# Substitutions in a nanobody designed against BadR

The starting design is a 113-residue nanobody that sits against a mostly helical face of BadR, a bacterial transcriptional activator.

Target sequence: MAQSAALLAQSETEGPDALSRDDPKLGLRAWLRLFGCSTLIENEIRKRLREEFDFTLPRFDLLAQLDKAEDGLVLGEASRRLMVSAGNITAITEGLLKTGYIVRDPDPNDKRVQRIRMTHAGRAAFKVMASAHADWINELFSALSAEEITALDRTLTKLKHGLQARLEK

Starting nanobody: DVQLQASGGGSVQAGGSLRLSCVASQNIDLDYVVGWYRQVPGSQRERVALIIVDNPSYAGSVEGRFTISRDNAKNSIYLQMNNLKPEDSAVYYCRARGSKSYWGQGTQVTVSS

Predicted complex (target, then binder):
């Protein structure tokens, strides 16, 4: 946090950029903007989930993944999709079990493995929270045109694929 | 559109009880997060209690004293307020959130020392 803040401050003192790919600071400036925006957005979403629904972002994110997986997820798969540790996925899951929004059962194909899925109550809760979340995201991105958002999405998708290829080895 | 009609406010001495009611113009079910909010003049509206499906939650200042409930058969949301304090005095608004938020007109609660 403190190191990222210092790097962000340095980036803000540099003027508008027409620099080429040969600029050694190009990637750093892009990283500083990406990190800053990501932090601002995540903090605001976390705040609104608490204020509107008394809910947490990790629990919301797990429900979002389960919404995409109608047959549920094995816990290891959920951990990978959320990019969290096995200990963290267990804690998130225990919190959601208490709400009745998910259930946990042995996997039908391997009873040594636990599978989680959303309940009817979980789908109802997630539907309302997801609707609010979509509205918040649209508001938070309101400074960008649809064209700019599309270009951003495409560029970040390319970066994500490159990172996955480089770091998964 | 959902219309919400709040009632049950009034004046009570500290330590007393009141029950607020909120009736919806149409069926509200699991697709609606329901709650009660309050506002004193010059302040922001603050959440008092909320129900998501069957899970109630409360602001710390009212926990243990207030109980939110819903009766889907009667399209109604309730707030039982016990051991009332002067700082609980406010206009209380019910809310139902589906794809949009709908608000009741408010009901005044006044707690005297």
């Amino acid at each position: 946090m403190a190191q990222s803040a210092a790097l962000l401050a340095q980036s803000e003192t540099e003027g508008p950029d027409a620099l080429s790919r040969d600029d050694p600071k190009l990637g750093l400036r892009a990283w500083l903007r990406l990190f800053g925006c990501s932090t601002l957005i995540e903090n605001e979403i976390r705040k609104r989930l608490r204020e509107e629904f008394d809910f947490t972002l990790p629990r919301f994110d797990l429900l979002a993944q389960l919404d995409k997986a109608e047959d549920g997820l094995v816990l290891g798969e959920a951990s990978r999709r959320l990019m969290v540790s096995a200990g963290n996925i267990t804690a998130i899951t225990e919190g959601l079990l208490k709400t009745g929004y998910i259930v946990r059962d042995p996997d039908p194909n391997d009873k040594r493995v636990q599978r989680i899925r959303m309940t009817h109550a979980g789908r109802a809760a997630f539907k309302v929270m997801a609707s609010a979340h979509a509205d918040w995201i649209n508001e938070l991105f309101s400074a960008l045109s649809a064209e700019e958002i599309t270009a951003l999405d495409r560029t970040l998708t390319k970066l994500k694929h490159g990172l996955q290829a480089r770091l998964e080895k | 559109d959902v219309q919400l009609q709040a009632s049950g406010g009034g004046s009570v001495q500290a330590g007393g009880s009141l029950r607020l009611s909120c009736v919806a113009s149409q069926n509200i079910d699991l697709d609606y997060v329901v709650g009660w909010y309050r506002q004193v003049p010059g302040s922001q509206r603050e959440r008092v209690a909320l129900i998501i499906v069957d899970n109630p939650s409360y602001a710390g200042s009212v926990e243990g004293r207030f109980t939110i409930s819903r009766d889907n058969a009667k399209n109604s949301i309730y707030l039982q307020m016990n051991n009332l304090k002067p700082e609980d005095s406010a206009v209380y608004y019910c809310r139902a959130r589906g794809s949009k938020s709908y608000w009741g007109q408010g009901t005044q609660v006044t707690v005297s020392s």

Numbering is sequential along each chain rather than by an antibody scheme. Nothing here is measured: the structures are computed, and each binding change reflects how a prediction rates that variant's interface.

The binder's Val33, Leu50, Ile52 and Val53 cover a hydrophobic patch that includes target Phe53, Tyr101, Ala125 and Val128. Around it, binder Asn55 hydrogen-bonds to target Thr99 and Tyr101, while binder Asp31, Arg95 and Arg97 form salt bridges with target Lys127, Glu52 and Asp135, respectively. This design is the first baseline.

## V33P and S99Y

Binder Val33 rests on target Phe53 and Val128, while binder Ser99 grazes target Ser131 and Asp135. Carrying both substitutions, the binder forms a much weaker predicted interaction than the baseline. No reliable pose emerges. Proline may distort the strand, though the bulky tyrosine could also be responsible.

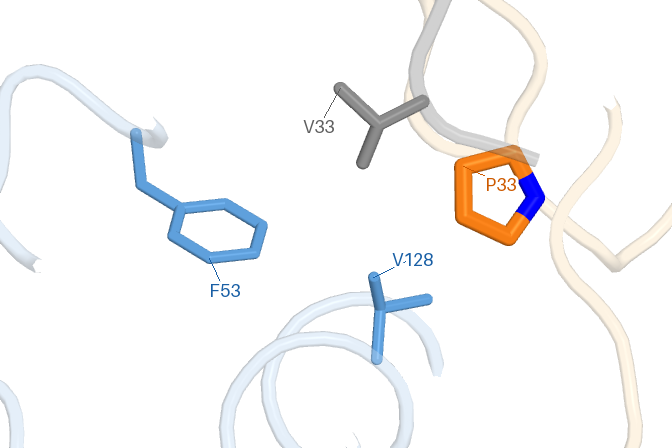
V33P beside target Phe53 and Val128, with the old side chain gray, the new one orange and target residues blue. These views use one predicted model apiece and draw its polar contacts as dashes; the description keeps to bonds found in a majority of the models.

## V33A, I52L and D54I

Alongside Val33, binder Ile52 packs against target Phe53 and Ala125, while binder Asp54 has no stable partner. With these substitutions in place, predicted binding rises, and all three enter the baseline.

Leu52 extends its packing to target Tyr101 and Met129, and Ile54 meets target Gly100, Tyr101 and Ala121. Wider hydrophobic coverage plausibly outweighs Ala33's lighter touch and the loss of the salt bridge to target Asp135.

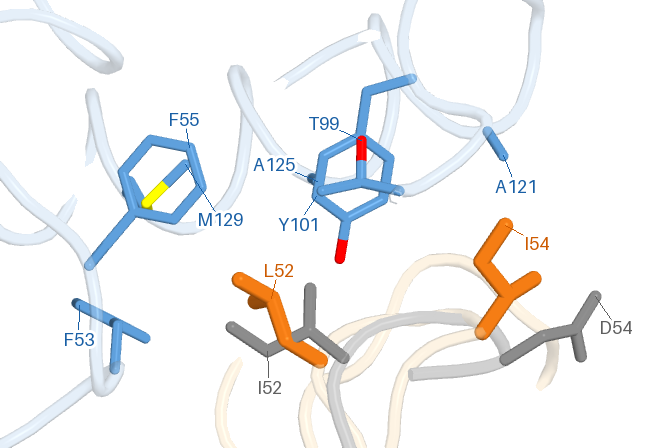
I52L and D54I among target Phe53, Tyr101, Ala121, Ala125 and Met129.

## D31F, A33F and L52W

Binder Asp31 and Ala33 now only skim the target, whereas Leu52 sits in the hydrophobic patch. Versus the baseline, this variant is predicted to be a far weaker binder. It has no dependable pose, perhaps because the added aromatic rings overfill a closely fitted surface.

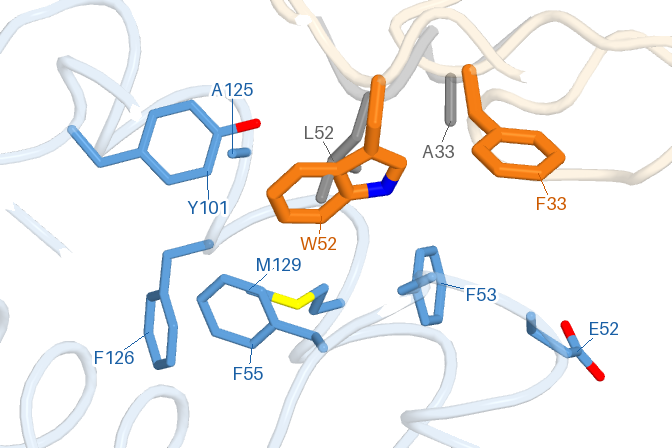
L52W and A33F near target Phe53, Tyr101, Ala125 and Met129.

## S57V and R97M

Binder Ser57 lies against target Asp54, and binder Arg97 now pairs with target Glu52 while packing on Phe53 and Ala132. The substitutions leave the binder weaker in the prediction.

Val57 keeps its contact, but Met97 makes only glancing ones, and the hydrogen bonds to target Tyr101 disappear. Losing a positive charge beside acidic residues is a likely contributor.

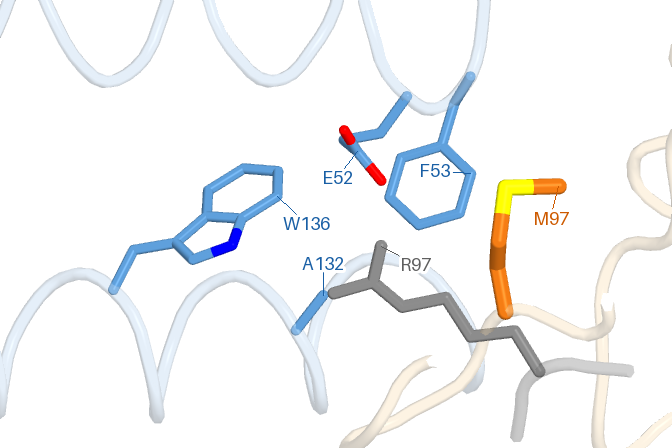
R97M near target Glu52, Phe53 and Ala132.

## D31Y and L52M

Binder Asp31 brushes target His120, Ala124 and Val128, while binder Leu52 spans target Phe53, Tyr101, Ala125 and Met129. Following these substitutions, the complex shows impaired computed binding.

Tyr31 finds no lasting partner. Met52 picks up target Val128 but stops packing on Tyr101 and Met129, and binder Ile54 also leaves Tyr101. Flexible methionine may fit less snugly than leucine.

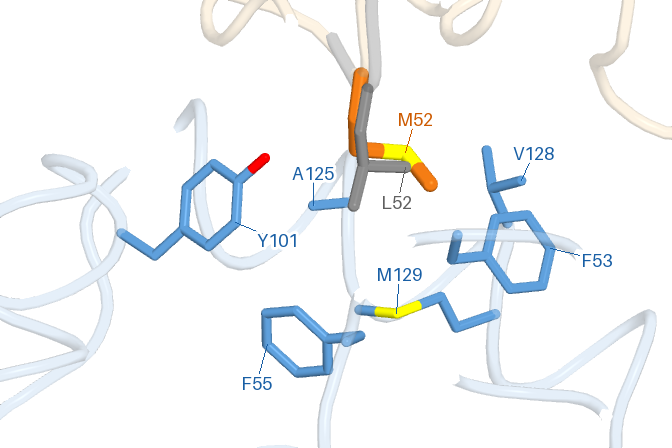
L52M among target Phe53, Tyr101, Val128 and Met129.

## A33V and L52I

These restore starting residues where binder Ala33 skims target Phe53 and Val128 and binder Leu52 fills the patch. Carrying them, the binder forms a weaker modelled interaction than the baseline.

Val33 reaches target Val128, but Ile52 packs only against Phe53, and binder Arg95 loses its salt bridge. Ile54 is still present, so the Ala33 and Leu52 pair matters in its own right. Isoleucine's branch near the backbone may limit its reach.

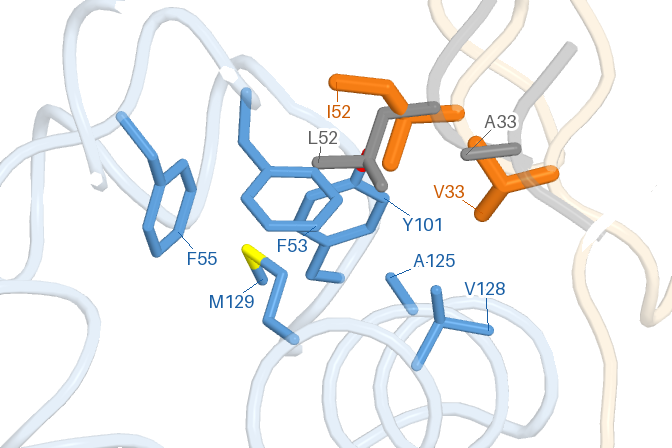
L52I and A33V near target Phe53, Ala125 and Val128.

## D31N and S99D

Binder Asp31 and Ser99 sit at the rim, lightly touching target Val128 and Ser131, among others. With both replaced, predicted binding rises, making this the baseline.

Asn31 remains peripheral, but the backbone of Asp99 hydrogen-bonds to target Ser131, as does binder Arg97. Binder Leu52 also reaches target Phe55. CDR3 may be better seated, although neither substitution can be credited alone.

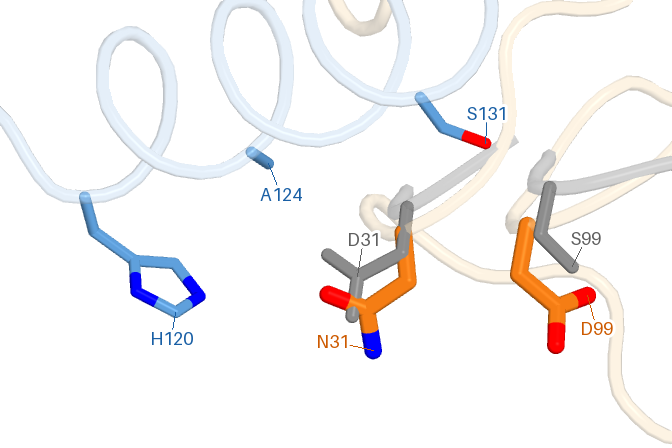
S99D and D31N near target His120, Ala124 and Ser131.

## P56I and G98S

Binder Pro56 has no consistent target contact, and binder Gly98 just grazes target Val128 and Ser131. Versus the baseline, this variant is predicted to bind about equally well. Ile56 and Ser98 are as uninvolved as their predecessors, which probably explains the tie, and neither is kept.

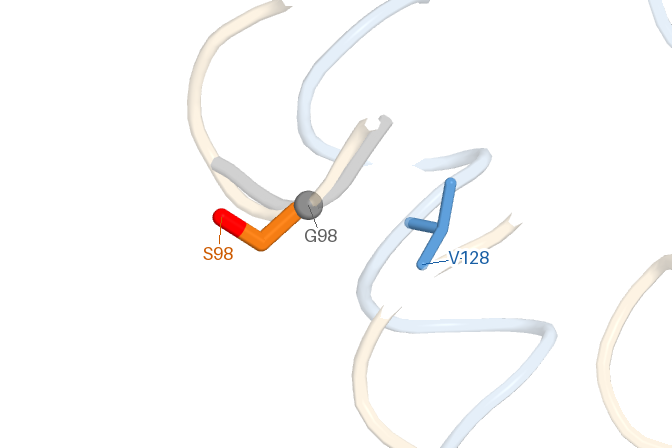
G98S beside target Val128.

## L50R and G98Y

Binder Leu50 leans on target Phe53, while binder Gly98 lies at the edge. These substitutions leave a binder that is expected to be weaker.

Arg50 gains a salt bridge and a hydrogen bond with target Glu52, and Tyr98 merely brushes Ser131. Meanwhile, binder Arg47 and Arg97 lose hydrogen bonds. A new ion pair may not repay the cost of placing charge beside the hydrophobic patch.

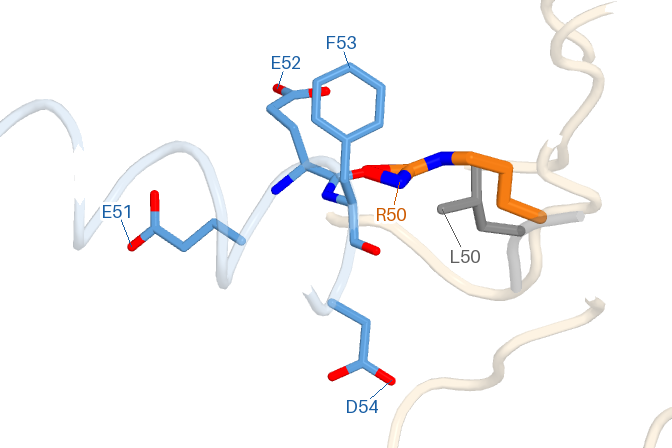
L50R near target Glu51, Glu52, Phe53 and Asp54.

## L30K, P56I and G98L

Binder Leu30 skims target His120 and Ala124, while binder Pro56 and Gly98 contribute little contact. Following these substitutions, the complex shows essentially unchanged predicted binding. Lys30 and Ile56 find no steady partners and Leu98 stays marginal, suggesting tolerant positions. The baseline stands.

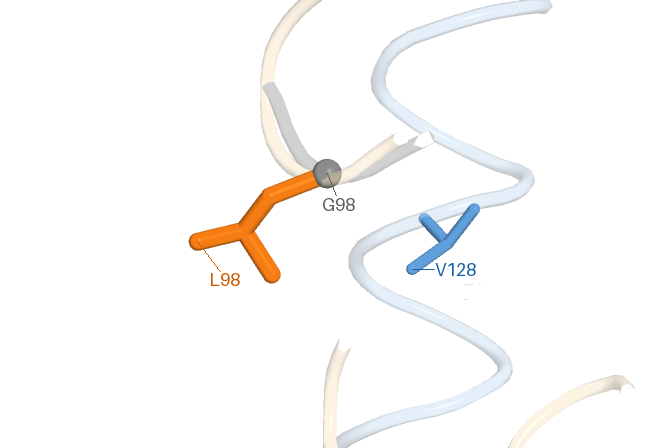
G98L beside target Val128.

## N55T and D99S

Binder Asn55 hydrogen-bonds to the target's Thr99 backbone and to Tyr101, and binder Asp99 bonds to target Ser131. Carrying these substitutions, the binder forms a much weaker predicted interaction than the baseline.

Thr55 keeps the bond to target Thr99 but loses Tyr101, and the bonds to Ser131 vanish. Loosening both edges together could explain the drop.

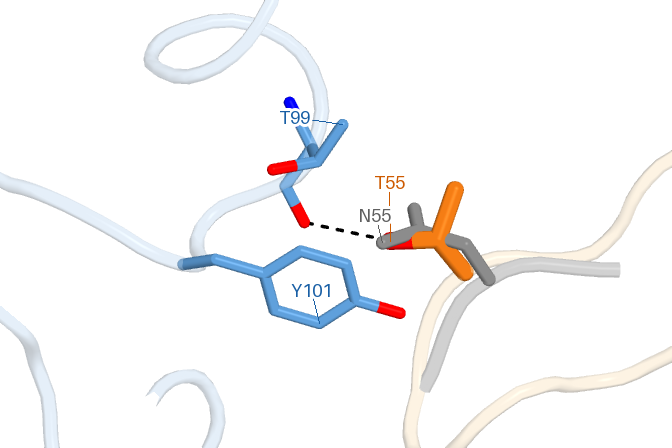
N55T beside target Thr99 and Tyr101.

## I28V and G98S

Binder Ile28 makes no sustained target contact, and binder Gly98 lightly touches target Val128 and Ser131. With these substitutions in place, computed binding rises, and both join the baseline.

Neither new residue adds contacts. Instead, binder Tyr32 settles onto target Ala124 and Val128, and binder Ala33 onto Phe53, although Asp99 loses its hydrogen bond. G98S changed little when paired with P56I, so an indirect effect of Val28 on CDR1 is plausible but unproven.

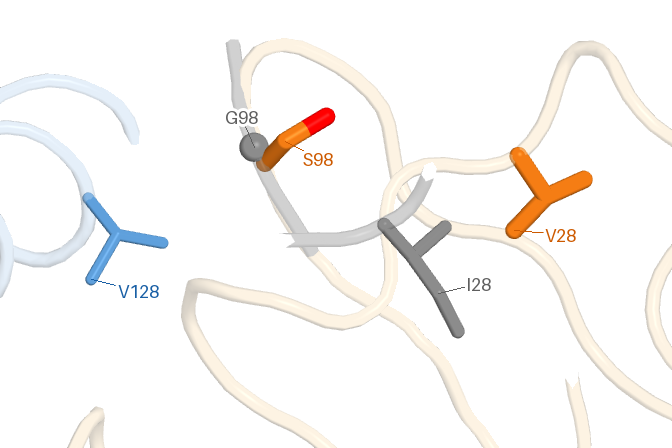
G98S and I28V, with target Val128.

## L52T and I54Y

Binder Leu52 occupies the patch, and binder Ile54 packs against target Tyr101 and Ala121. Versus the baseline, this variant is predicted to be far weaker. Its placement becomes uncertain. Threonine may underfill the patch while tyrosine crowds its edge.

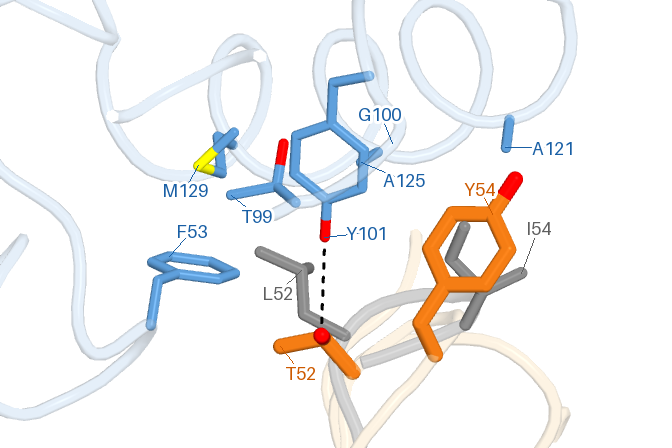
L52T and I54Y near target Phe53, Tyr101, Ala121 and Ala125.

## L52Q and D99V

Binder Leu52 covers target Phe53, Tyr101, Ala125 and Met129, whereas binder Asp99 now only grazes target Ser131. The substitutions leave the binder much weaker in the model.

Gln52 hydrogen-bonds to the target's Ala125 backbone but no longer packs against Tyr101 or Met129, and binder Tyr32 and Ala33 lose their packing. Val99 remains marginal, so burying a polar amide is the likelier problem.

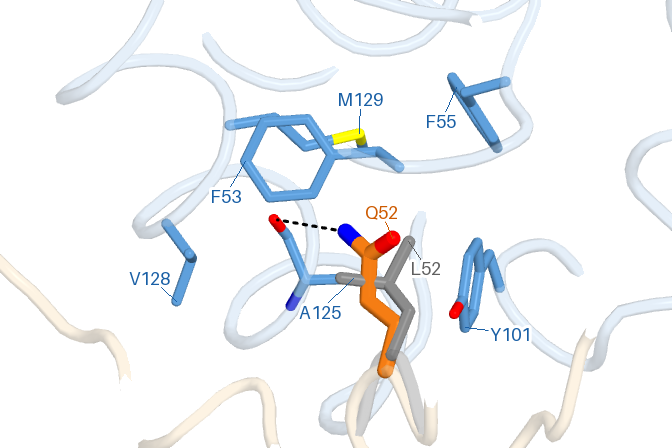
L52Q among target Phe53, Tyr101, Ala125 and Met129.

## L52M and N55D

Binder Leu52 and Asn55 both engage target Tyr101, and Asn55 also bonds to target Thr99. Following these substitutions, the complex shows severely impaired predicted binding.

Met52 loses target Tyr101, and Asp55 only brushes Thr99. Unlike asparagine, a charged aspartate side chain cannot donate a hydrogen bond to a backbone carbonyl, which may help explain why this end detaches.

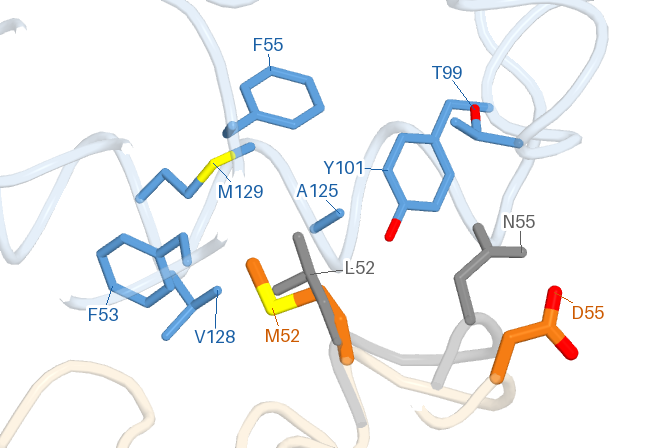
L52M and N55D near target Phe53, Thr99, Tyr101 and Met129.

## N55T and S98K

Binder Asn55 packs against target Thr99 besides making its hydrogen bonds, and binder Ser98 skims target Val128 and Ser131. Carrying these substitutions, the binder forms a far weaker computed interaction than the baseline.

Thr55 retains the hydrogen bonds but not the packing, Lys98 stays peripheral, and binder Tyr32 and Ala33 pull away. Both N55T variants fare poorly, suggesting that asparagine's shape matters, though the contacts do not fully explain the size of this loss.

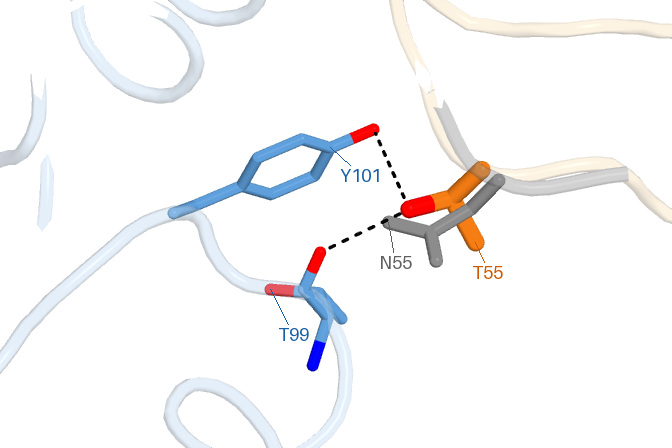
N55T next to target Thr99 and Tyr101.

## Y32F and L52P

Binder Tyr32 rests on target Ala124 and Val128, and binder Leu52 both fills the patch and bonds through its backbone to target Tyr101. With these substitutions in place, predicted binding falls sharply. No trustworthy pose remains. Proline's short ring and constrained backbone seem a likelier cause than the missing tyrosine hydroxyl.

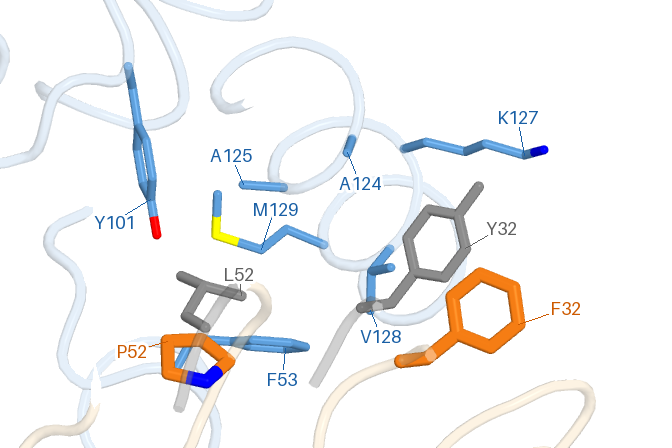
L52P and Y32F near target Phe53, Tyr101, Ala124 and Val128.

## What this target wants

The best design carries I28V, D31N, V33A, I52L, D54I, G98S and S99D. It is predicted to bind far better than the start, with a confidently modelled interface.

Final nanobody: DVQLQASGGGSVQAGGSLRLSCVASQNVDLNYAVGWYRQVPGSQRERVALILVINPSYAGSVEGRFTISRDNAKNSIYLQMNNLKPEDSAVYYCRARSDKSYWGQGTQVTVSS

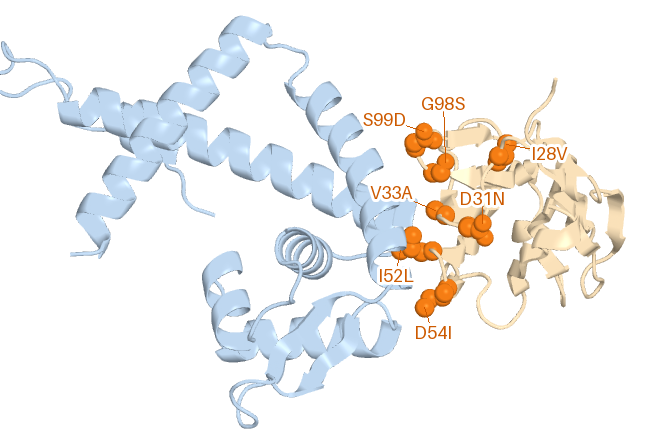
The final complex, with the target pale blue, the binder pale orange and substituted side chains as orange spheres.

The predictions favor a closely fitted aliphatic core in CDR2. Binder Leu52 spans target Phe53, Tyr101, Ala125 and Met129, flanked by Leu50, Val53 and Ile54 on the binder. CDR1 adds a small Ala33 against target Phe53 and an aromatic Tyr32 over Ala124 and Val128.

At the edges, they favor the amide of binder Asn55 against target Thr99 and Tyr101, and positive charge from binder Arg95 and Arg97 toward target Glu52 and Asp135. Binder positions 30, 56 and 98 look more forgiving, with serine retained at 98.

The changes to avoid are proline, large aromatics or polar side chains in the aliphatic core, and any loss of Leu52 or Asn55. Every variant replacing either residue is predicted to bind worse, although each also carries other substitutions.